The target is geranylgeranylglyceryl phosphate synthase from an unclassified Gilvibacter.

Target sequence: MDTQRQTSIIQALVSAAESGKQQLAILVDPDKFDPASANEFLKRIPKQTTHLFVGGSEVPKDATAGTVASLRSAGLPIVLFPGDYDQLTNAADAVLFLSLYSGDNPEYLIGQQRKATSFLRHSTLEVIPTAYLLIDGGNQSAVARVTQTQALSQDNVDTVVEVALAAQYCGARCVYLEAGSGALKPVRPEIISAVRAAINLPLIVGGGIRSEAQMKTAYDAGANLLVMGTVFENHNR

Starting nanobody, numbered sequentially along the chain: QVQLQESGGGLVQPGGSLRLSCAASGTDVDDNNMGWYRQAPGKERELVASIVSFDWTRYAESVEGRFTISRDNVKNTLYLQMNSLKPEDTAMYYCRDIDDNSWGQGTQVTVSS

Predicted structure:
């Protein structure tokens, strides 16, 4: 009996990037999400939503699995975006296996990742090596506080490009430019364009994107997938 | 505007096969996220299979390996090939345009010995 191979989430992301198809992920933080409200939440997300990301900085034990289960009826890919190794569940389809390449804290480059291997080795999750670059969004993000690292300056485009290239050479399958939850300003189009020109990987951009104009600016600069956090960024209309 | 019409249901013995079709108008099955859902008596409607951008697919654990979702852009039709059917697969099956949140009227699948 032939079993047809399923396209992986990373393969679909690469194909979308190559064809110029814009993708949008809505981030759901289990700490701030009530699974009983999932159906109402799903009615409010943009029609163009292609993925649901699930994750947060401080997530109660077992909350991630319940959140993922409540969102499965959407029929969209559910990708874990974990703040630490404790947020893994086989209920999702994939995990962004984040390595924080901005800053110099080995705990978030390889330490958390090593701790996750006992779960991932036996899991059904697609594991997506993801280079995570924190970009200065005008305020101190939760990521910067938790990881005790500094965001990369938006005035130093060359440094951001160098970090993204290093991550590609180290085997990352995609690059994620993160301005931070609650960022006052998103990643500038000059940075997005410079990184896009330098790498051969799908480019994810998130943090501080609150309008269709900001989305268009990021996509026009070369972002392949945008991430919008929290319910308030989309449904206040 | 979006209209979805399912067909291909029926009565079948355990181990048998059926192919469901969902003819669509007012939408393009290749451009939109599409899915098959089912509802057994007394239960909530559940996702059976979905197909999204670049043909990424997801299946309910209970049907994985037995069911295959596909689409044909020439006919603008979504399909569900159902093999090795079990009595537990008995349900009304619905086609859904996920982006538009539009549903068909459903087609009954009954698996009994």
């Amino acid at each position: 009996m032939d079993t047809q191979r399923q396209t992986s989430i990373i393969q679909a992301l690469v194909s979308a990037a190559e064809s110029g198809k814009q993708q949008l992920a809505i981030l759901v933080d289990p700490d701030k999400f009530d699974p009983a409200s999932a159906n109402e939440f799903l009615k409010r997300i943009p029609k163009q939503t292609t993925h649901l990301f699930v994750g947060g900085s401080e997530v109660p034990k077992d909350a991630t699995a319940g959140t993922v289960a409540s969102l499965r009826s959407a029929g969209l890919p559910i990708v874990l975006f974990p703040g630490d190794y404790d947020q893994l569940t086989n209920a999702a389809d994939a995990v962004l296996f984040l390595s924080l390449y901005s800053g110099d804290n080995p705990e978030y480059l390889i330490g958390q990742q090593r701790k996750a291997t006992s779960f991932l080795r036996h899991s059904t999750l697609e594991v997506i090596p993801t280079a995570y670059l924190l970009i200065d969004g005008g305020n101190q993000s939760a990521v910067a506080r938790v990881t005790q690292t500094q965001a990369l300056s938006q005035d130093n485009v060359d440094t951001v490009v160098e970090v993204a290239l290093a991550a590609q050479y180290c085997g990352a399958r995609c690059v994620y430019l993160e301005a931070g939850s609650g960022a006052l300003k998103p990643v500038r189009p000059e940075i997005i364009s410079a990184v896009r020109a330098a790498i051969n990987l799908p480019l994810i951009v998130g943090g501080g994107i609150r309008s269709e104009a900001q989305m268009k600016t990021a996509y026009d600069a070369g972002a392949n997938l945008l991430v919008m956090g929290t319910v308030f960024e989309n449904h206040n209309r | 505007q979006v209209q979805l019409q399912e067909s291909g249901g029926g009565l079948v013995q355990p181990g048998g096969s059926l192919r469901l079709s969902c003819a669509a108008s007012g939408t393009d099955v290749d451009d939109n996220n599409m899915g098959w859902y089912r509802q057994a008596p007394g239960k909530e409607r559940e996702l059976v299979a979905s197909i999204v951008s670049f043909d990424w697919t997801r299946y309910a654990e209970s049907v994985e390996g037995r069911f295959t979702i596909s689409r044909d852009n020439v006919k603008n039709t979504l399909y569900l090939q159902m093999n090795s059917l079990k009595p537990e697969d008995t349900a009304m099956y619905y086609c859904r345009d996920i982006d538009d949140n539009s549903w068909g009227q459903g087609t009954q699948v009954t698996v009994s010995s």

All structures and binding outcomes here are computed predictions, not laboratory measurements.

How does mutating the nanobody's phenylalanine 54 to asparagine alter the interaction? This CDR2 ring rests against the target's Ala12, Ser15, Ala16 and Lys21. The predicted interaction is greatly enhanced, and this design becomes the reference for the next step. Asn54 still touches Ala12 and hydrogen-bonds to the target's Gln23. The nanobody shifts, trading some contacts for others, including a bond from its Asn33 to the target's Thr49 backbone. A smaller, polar side chain probably allows a better fit.

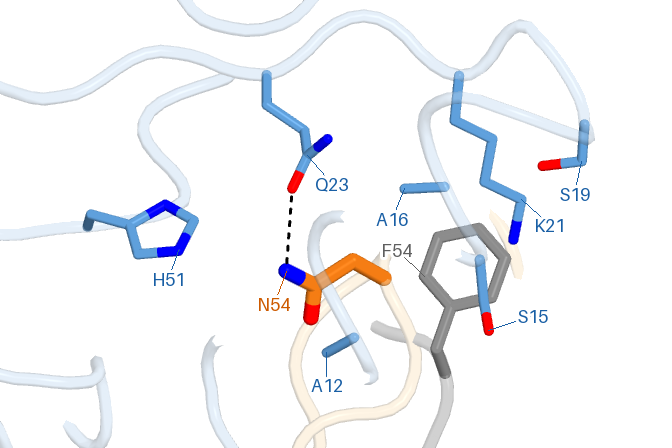
Phenylalanine 54 to asparagine near target Ala12, Lys21 and Gln23, with the old side chain gray, the new one orange and target residues blue. In every panel, a dashed line is a polar contact in that particular model; the text counts only contacts that most of the models share.

Does it cost anything to mutate threonine 57 to isoleucine, aspartate 99 to threonine and aspartate 100 to glutamate? Thr57 makes a backbone hydrogen bond to the target's Gln6; in CDR3, Asp99 grazes target Lys47 and Thr49, and Asp100 forms a salt bridge with Lys47. Yes, predicted binding falls, and the reference stays. Both bonds survive and packing increases, but the nanobody's Phe67 loses a backbone bond to target Gln4. No single mutation can be blamed.

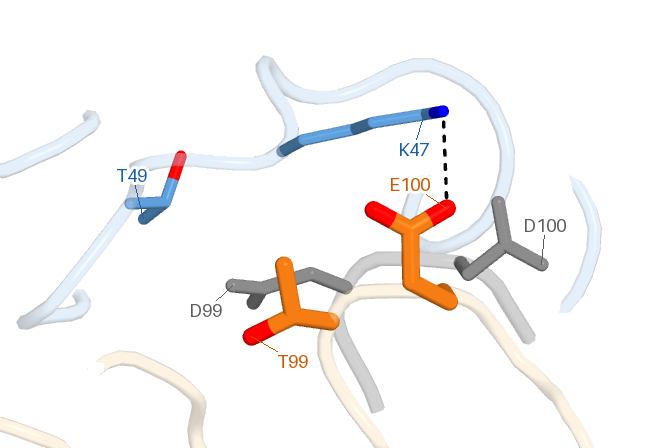
Aspartate 99 to threonine and aspartate 100 to glutamate, with target Lys47 and Thr49.

Is binding stronger or weaker with serine 53 to asparagine, threonine 57 to isoleucine and tyrosine 59 to isoleucine? In CDR2, the backbones of Ser53 and Thr57 bond to the target's Lys21 and Gln6, while Tyr59 leans on its Gln4. Much weaker, by prediction, so the mutations are dropped. Ile57 takes over the Gln4 packing, but Asn53 makes only glancing contacts, and bonds to target Lys21, Gln23 and Thr49 disappear. This combination seems to unseat the loop.

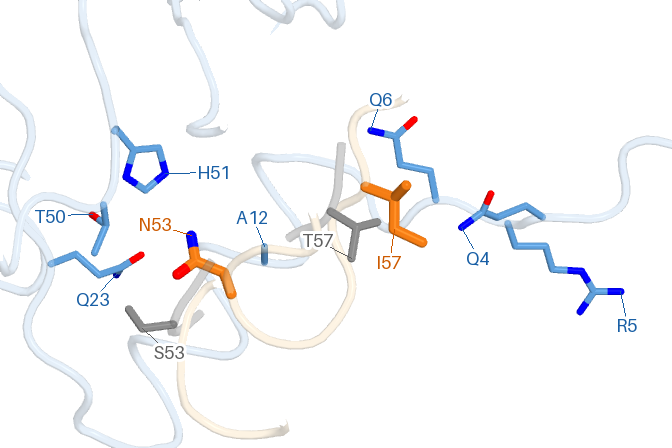
Serine 53 to asparagine and threonine 57 to isoleucine, with target Gln4, Gln6, Gln23 and Thr50.

What happens with serine 50 to alanine, threonine 57 to serine and arginine 58 to asparagine? Ser50 bonds to the target's Gly75 backbone and Thr57 to its Gln6. Arg58, though close to the like-charged target Arg72, bonds to the Leu76 backbone and pairs with Asp93. The predicted interaction is greatly diminished, and the reference stands. No reliable pose emerges; losing a hydroxyl and a salt bridge together is a plausible cause.

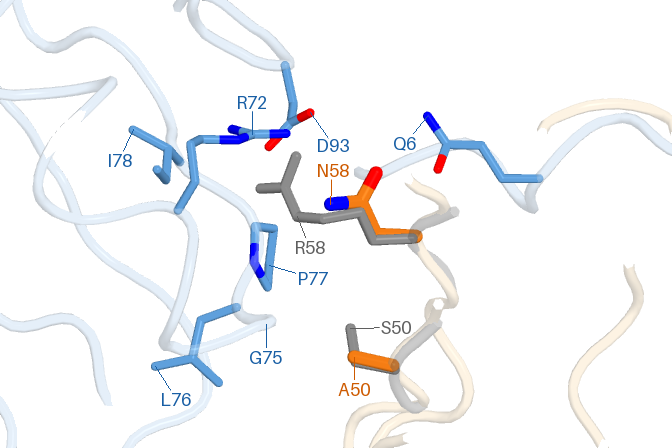
Arginine 58 to asparagine and serine 50 to alanine, with target Arg72, Gly75, Leu76 and Asp93.

Is there a cost to mutating aspartate 28 to serine, threonine 57 to isoleucine and tyrosine 59 to isoleucine? Asp28, in CDR1, has no lasting contact, while Thr57 and Tyr59 meet the target's Gln6 and Gln4. No, predicted binding improves, making this the reference. Ile57 packs against Gln4, which Ile59 only brushes, and framework residues Thr68 and Ile69 engage Gln4 as Phe67 lets go. The same isoleucines fared badly alongside Asn53, so that mutation may have been the trouble, although Ser28 also differs here.

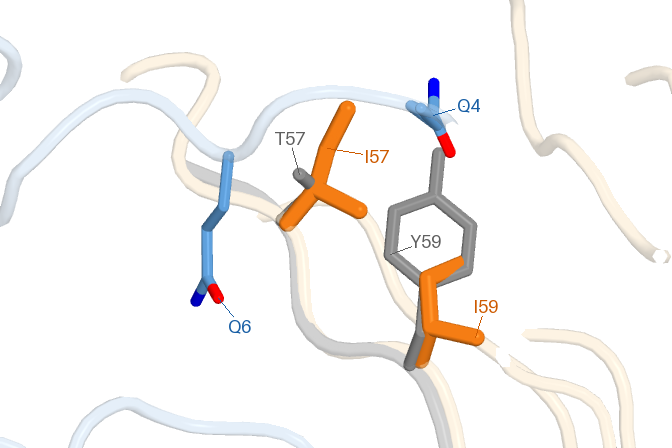
Threonine 57 and tyrosine 59 to isoleucine, with target Gln4 and Gln6.

Do asparagine 33 to glutamine, serine 50 to aspartate, asparagine 54 to tyrosine and aspartate 99 to serine make a stronger or weaker binder? The first three residues hydrogen-bond to the target's Thr49, Gly75 and Gln23, respectively; Asp99 skims its Lys47. Far weaker in the prediction, and none is kept. The model finds no convincing pose, perhaps because three short hydrogen-bonding side chains are replaced at once.

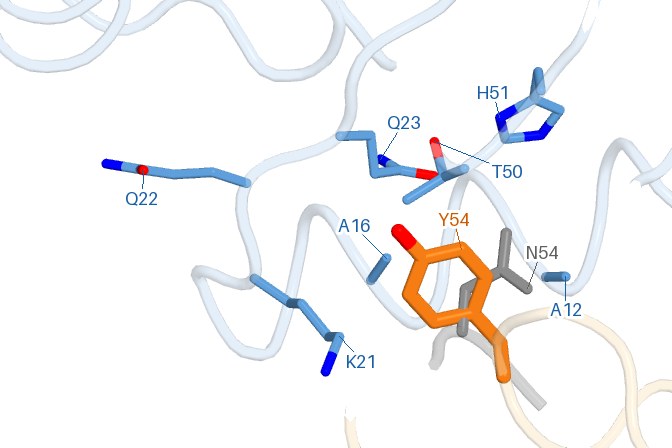
Asparagine 54 to tyrosine, with target Ala12, Lys21 and Gln23.

How does aspartate 55 to glycine alter the interaction? This CDR2 residue only grazes the target's Thr7. Predicted binding is essentially unaltered, as is the reference. Gly55 grazes Thr7 too, and although two contacts with target Gln4 lapse, the carboxylate appears dispensable.

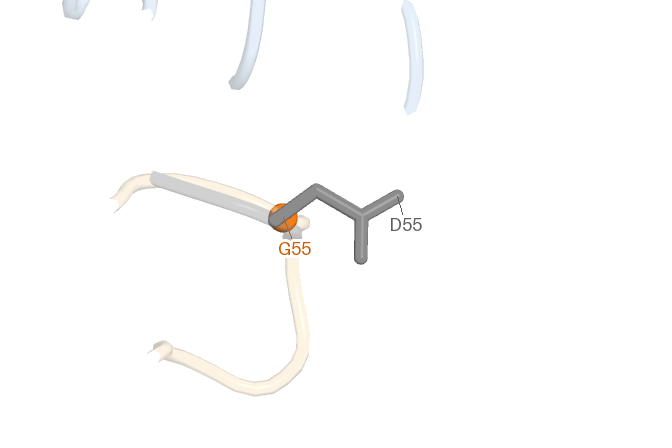
Aspartate 55 to glycine, with no target residue close enough to draw.

Does aspartate 99 to threonine cost anything on its own? Asp99 lightly touches the target's Lys47 and Thr49. No, predicted binding holds, though the mutation is not adopted. Thr99 packs against Lys47, apparently for little gain.

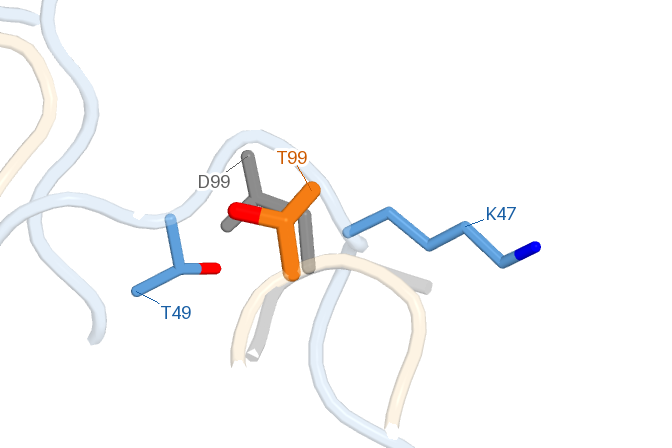
Aspartate 99 to threonine, with target Lys47 and Thr49.

Is valine 52 to isoleucine stronger or weaker than the reference? Val52, in CDR2, sits against the target's Thr50 and Leu76. Neither: it is predicted to be about on par, and valine stays. Ile52 also reaches target Pro77, but the nanobody's Trp56 loses touch with Leu76, so the extra carbon may just redistribute packing.

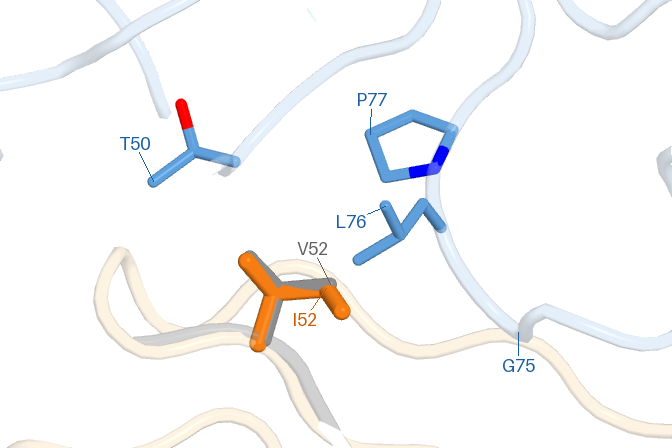
Valine 52 to isoleucine, with target Thr50, Leu76 and Pro77.

What does aspartate 55 to histidine do to the interaction? Asp55 has only its faint contact with the target's Thr7. The modelled interaction is sharply diminished, and the mutation is discarded. No dependable pose remains. Since glycine was tolerated, the ring's bulk is a likelier problem than the lost charge.

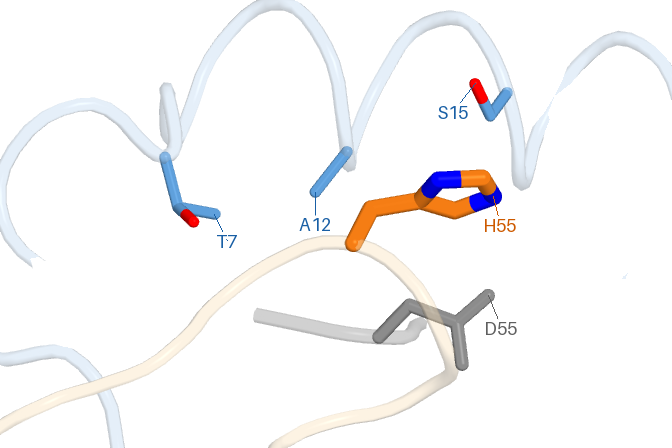
Aspartate 55 to histidine, with target Thr7, Ala12 and Ser15.

Do we give anything up with serine 53 to asparagine, aspartate 55 to alanine and arginine 58 to tyrosine? Ser53 bonds to the target's Lys21, Asp55 brushes its Thr7, and Arg58 holds its Leu76 and Asp93. Yes, predicted binding drops, so the reference remains. The pose shifts: Asn53 bonds to the target's Thr50 backbone, Tyr58 lies against its Arg72, and the nanobody's Asn33 loses its contacts. The missing salt bridge may contribute.

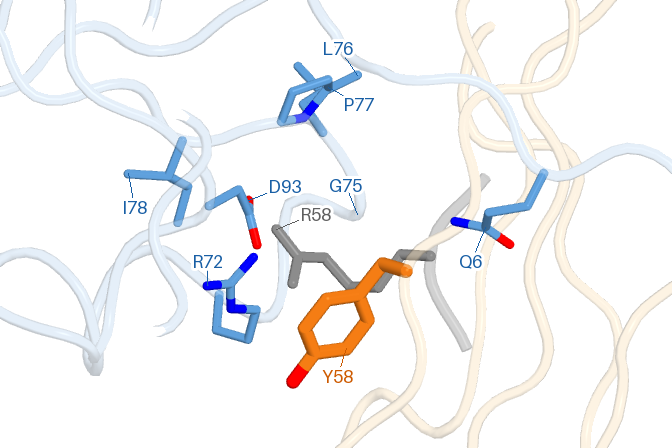
Arginine 58 to tyrosine, with target Arg72, Leu76 and Asp93.

Is tryptophan 56 to phenylalanine the stronger or weaker binder? Trp56, in CDR2, bonds to the target's Thr7 backbone and covers its Ile9, Leu76, Pro77 and Asp93. It is predicted to be much weaker, and tryptophan stays. Phe56 keeps only Ile9 and Pro77. The smaller ring probably cannot span this largely hydrophobic patch, and it lacks the indole's hydrogen-bond donor.

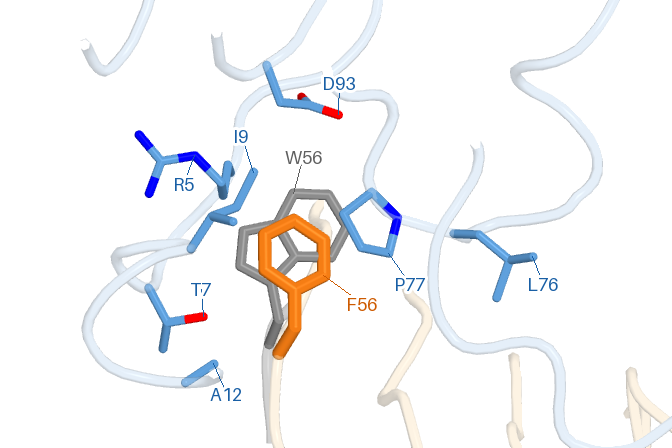
Tryptophan 56 to phenylalanine, with target Thr7, Ile9, Leu76, Pro77 and Asp93.

How do serine 50 to alanine, asparagine 54 to phenylalanine and aspartate 100 to leucine affect the interaction? The existing residues make polar contacts with the target's Gly75, Gln23 and Lys47, respectively. Predicted binding falls steeply, and the reference is unchanged. No trustworthy pose is found. None of the new side chains can make those bonds, and Phe54 undoes the first step's favorable mutation.

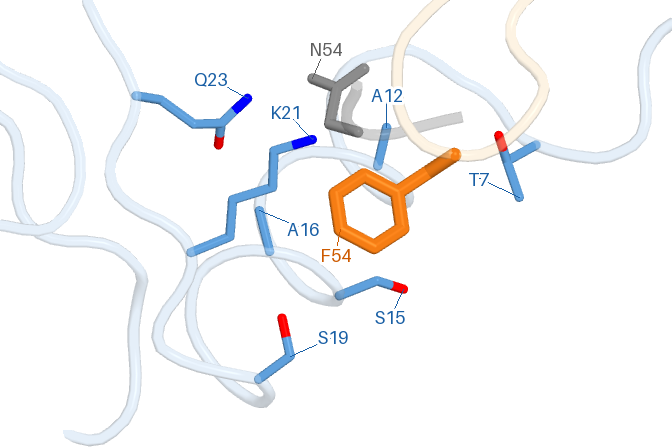
Asparagine 54 to phenylalanine, with target Ala12, Ser15, Lys21 and Gln23.

Does arginine 58 to lysine carry a cost? Arg58 bonds to the target's Leu76 backbone and Asp93, near its Arg72. No, computed binding holds, and arginine is retained. Lys58 loses the backbone bond but keeps the salt bridge, and a few contacts appear elsewhere. Positive charge may matter more here than exact shape.

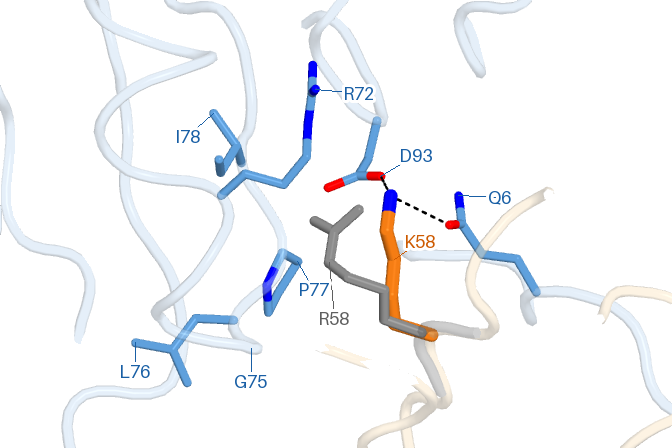
Arginine 58 to lysine, with target Arg72, Leu76 and Asp93.

Is binding stronger or weaker with serine 53 to asparagine, aspartate 55 to glycine, aspartate 99 to threonine and asparagine 101 to glutamine? Ser53 bonds to the target's Lys21; the others barely reach its Thr7, Lys47 and Lys43, respectively. Stronger, the model predicts, and this becomes the reference. Asn53 keeps the Lys21 bond and adds one to target Gln23, Thr99 packs on Lys47, and the longer Gln101 bonds to the backbone of target Leu42 and Lys43. Gly55 and Thr99 were neutral alone, so the new hydrogen bonds may explain the gain, though neither is tested separately.

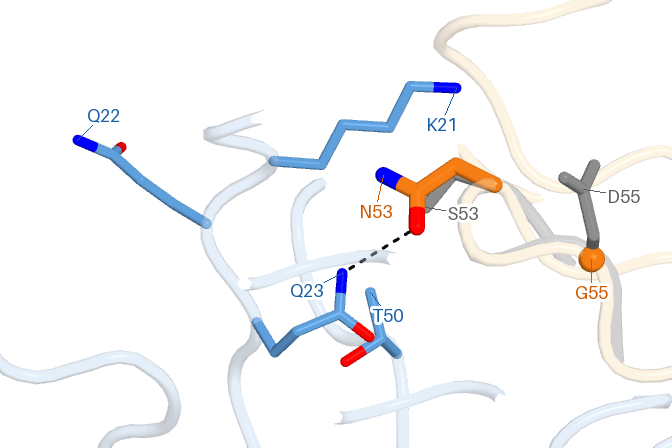
Serine 53 to asparagine and aspartate 55 to glycine, with target Lys21, Gln23 and Thr50.

What follows from serine 50 to threonine, tryptophan 56 to tyrosine, isoleucine 57 to proline and isoleucine 59 to phenylalanine? Ser50 holds the target's Gly75, Trp56 covers the patch around its Pro77, Ile57 meets its Gln4 and Gln6, and Ile59 has no steady partner. The predicted interaction is diminished, and the reference stays. The pose shifts; Thr50 keeps its bond and Phe59 finds no partner, while Tyr56 loses Leu76 and Asp93. Pro57 loses the Gln6 bond, probably because proline has no backbone NH.

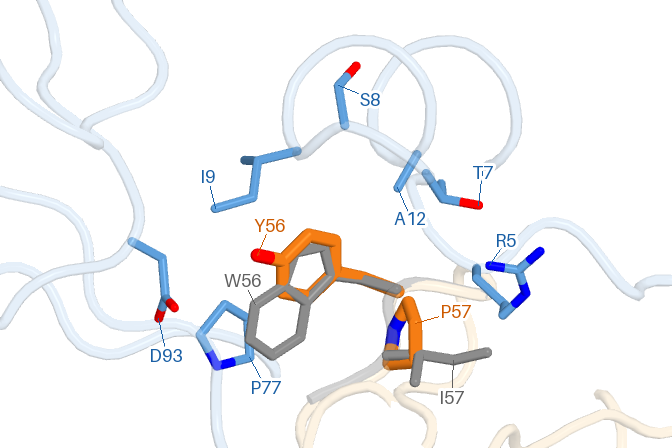
Tryptophan 56 to tyrosine and isoleucine 57 to proline, with target Thr7, Ile9, Pro77 and Asp93.

The best design overall is the reference that introduced Gln101, predicted to bind far better than the start. It carries Ser28, Asn53, Asn54, Gly55, Ile57, Ile59, Thr99 and Gln101.

Final sequence: QVQLQESGGGLVQPGGSLRLSCAASGTSVDDNNMGWYRQAPGKERELVASIVNNGWIRIAESVEGRFTISRDNVKNTLYLQMNSLKPEDTAMYYCRDITDQSWGQGTQVTVSS

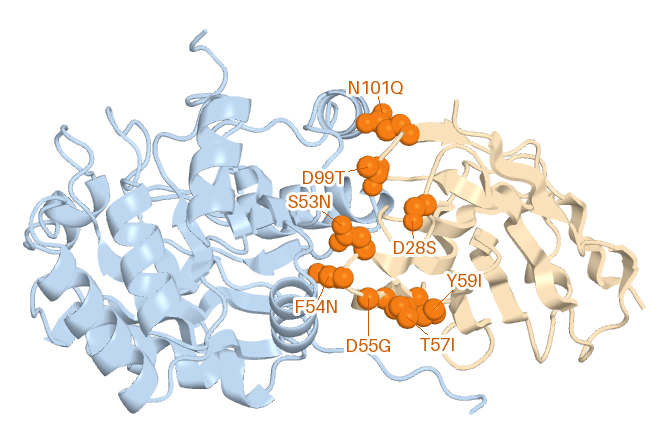
The final complex, with the target pale blue, the nanobody pale orange and mutated side chains as orange spheres.

Against this target, the predictions favor an interface centered on CDR2: tryptophan at 56 over the target's Ile9, Leu76 and Pro77, asparagine at 54 facing its Gln23, valine or isoleucine at 52, and a positive charge at 58 for its Asp93. The best design also keeps Asn33 and Ser50 bonding to target backbone and Asp100 paired with Lys47. Asn53, Ile57 and Gln101 have support only in combinations, and the first two also appear in weaker designs. The predictions argue against a ring at 54 or 55, a smaller ring at 56, and replacing several polar anchors at once.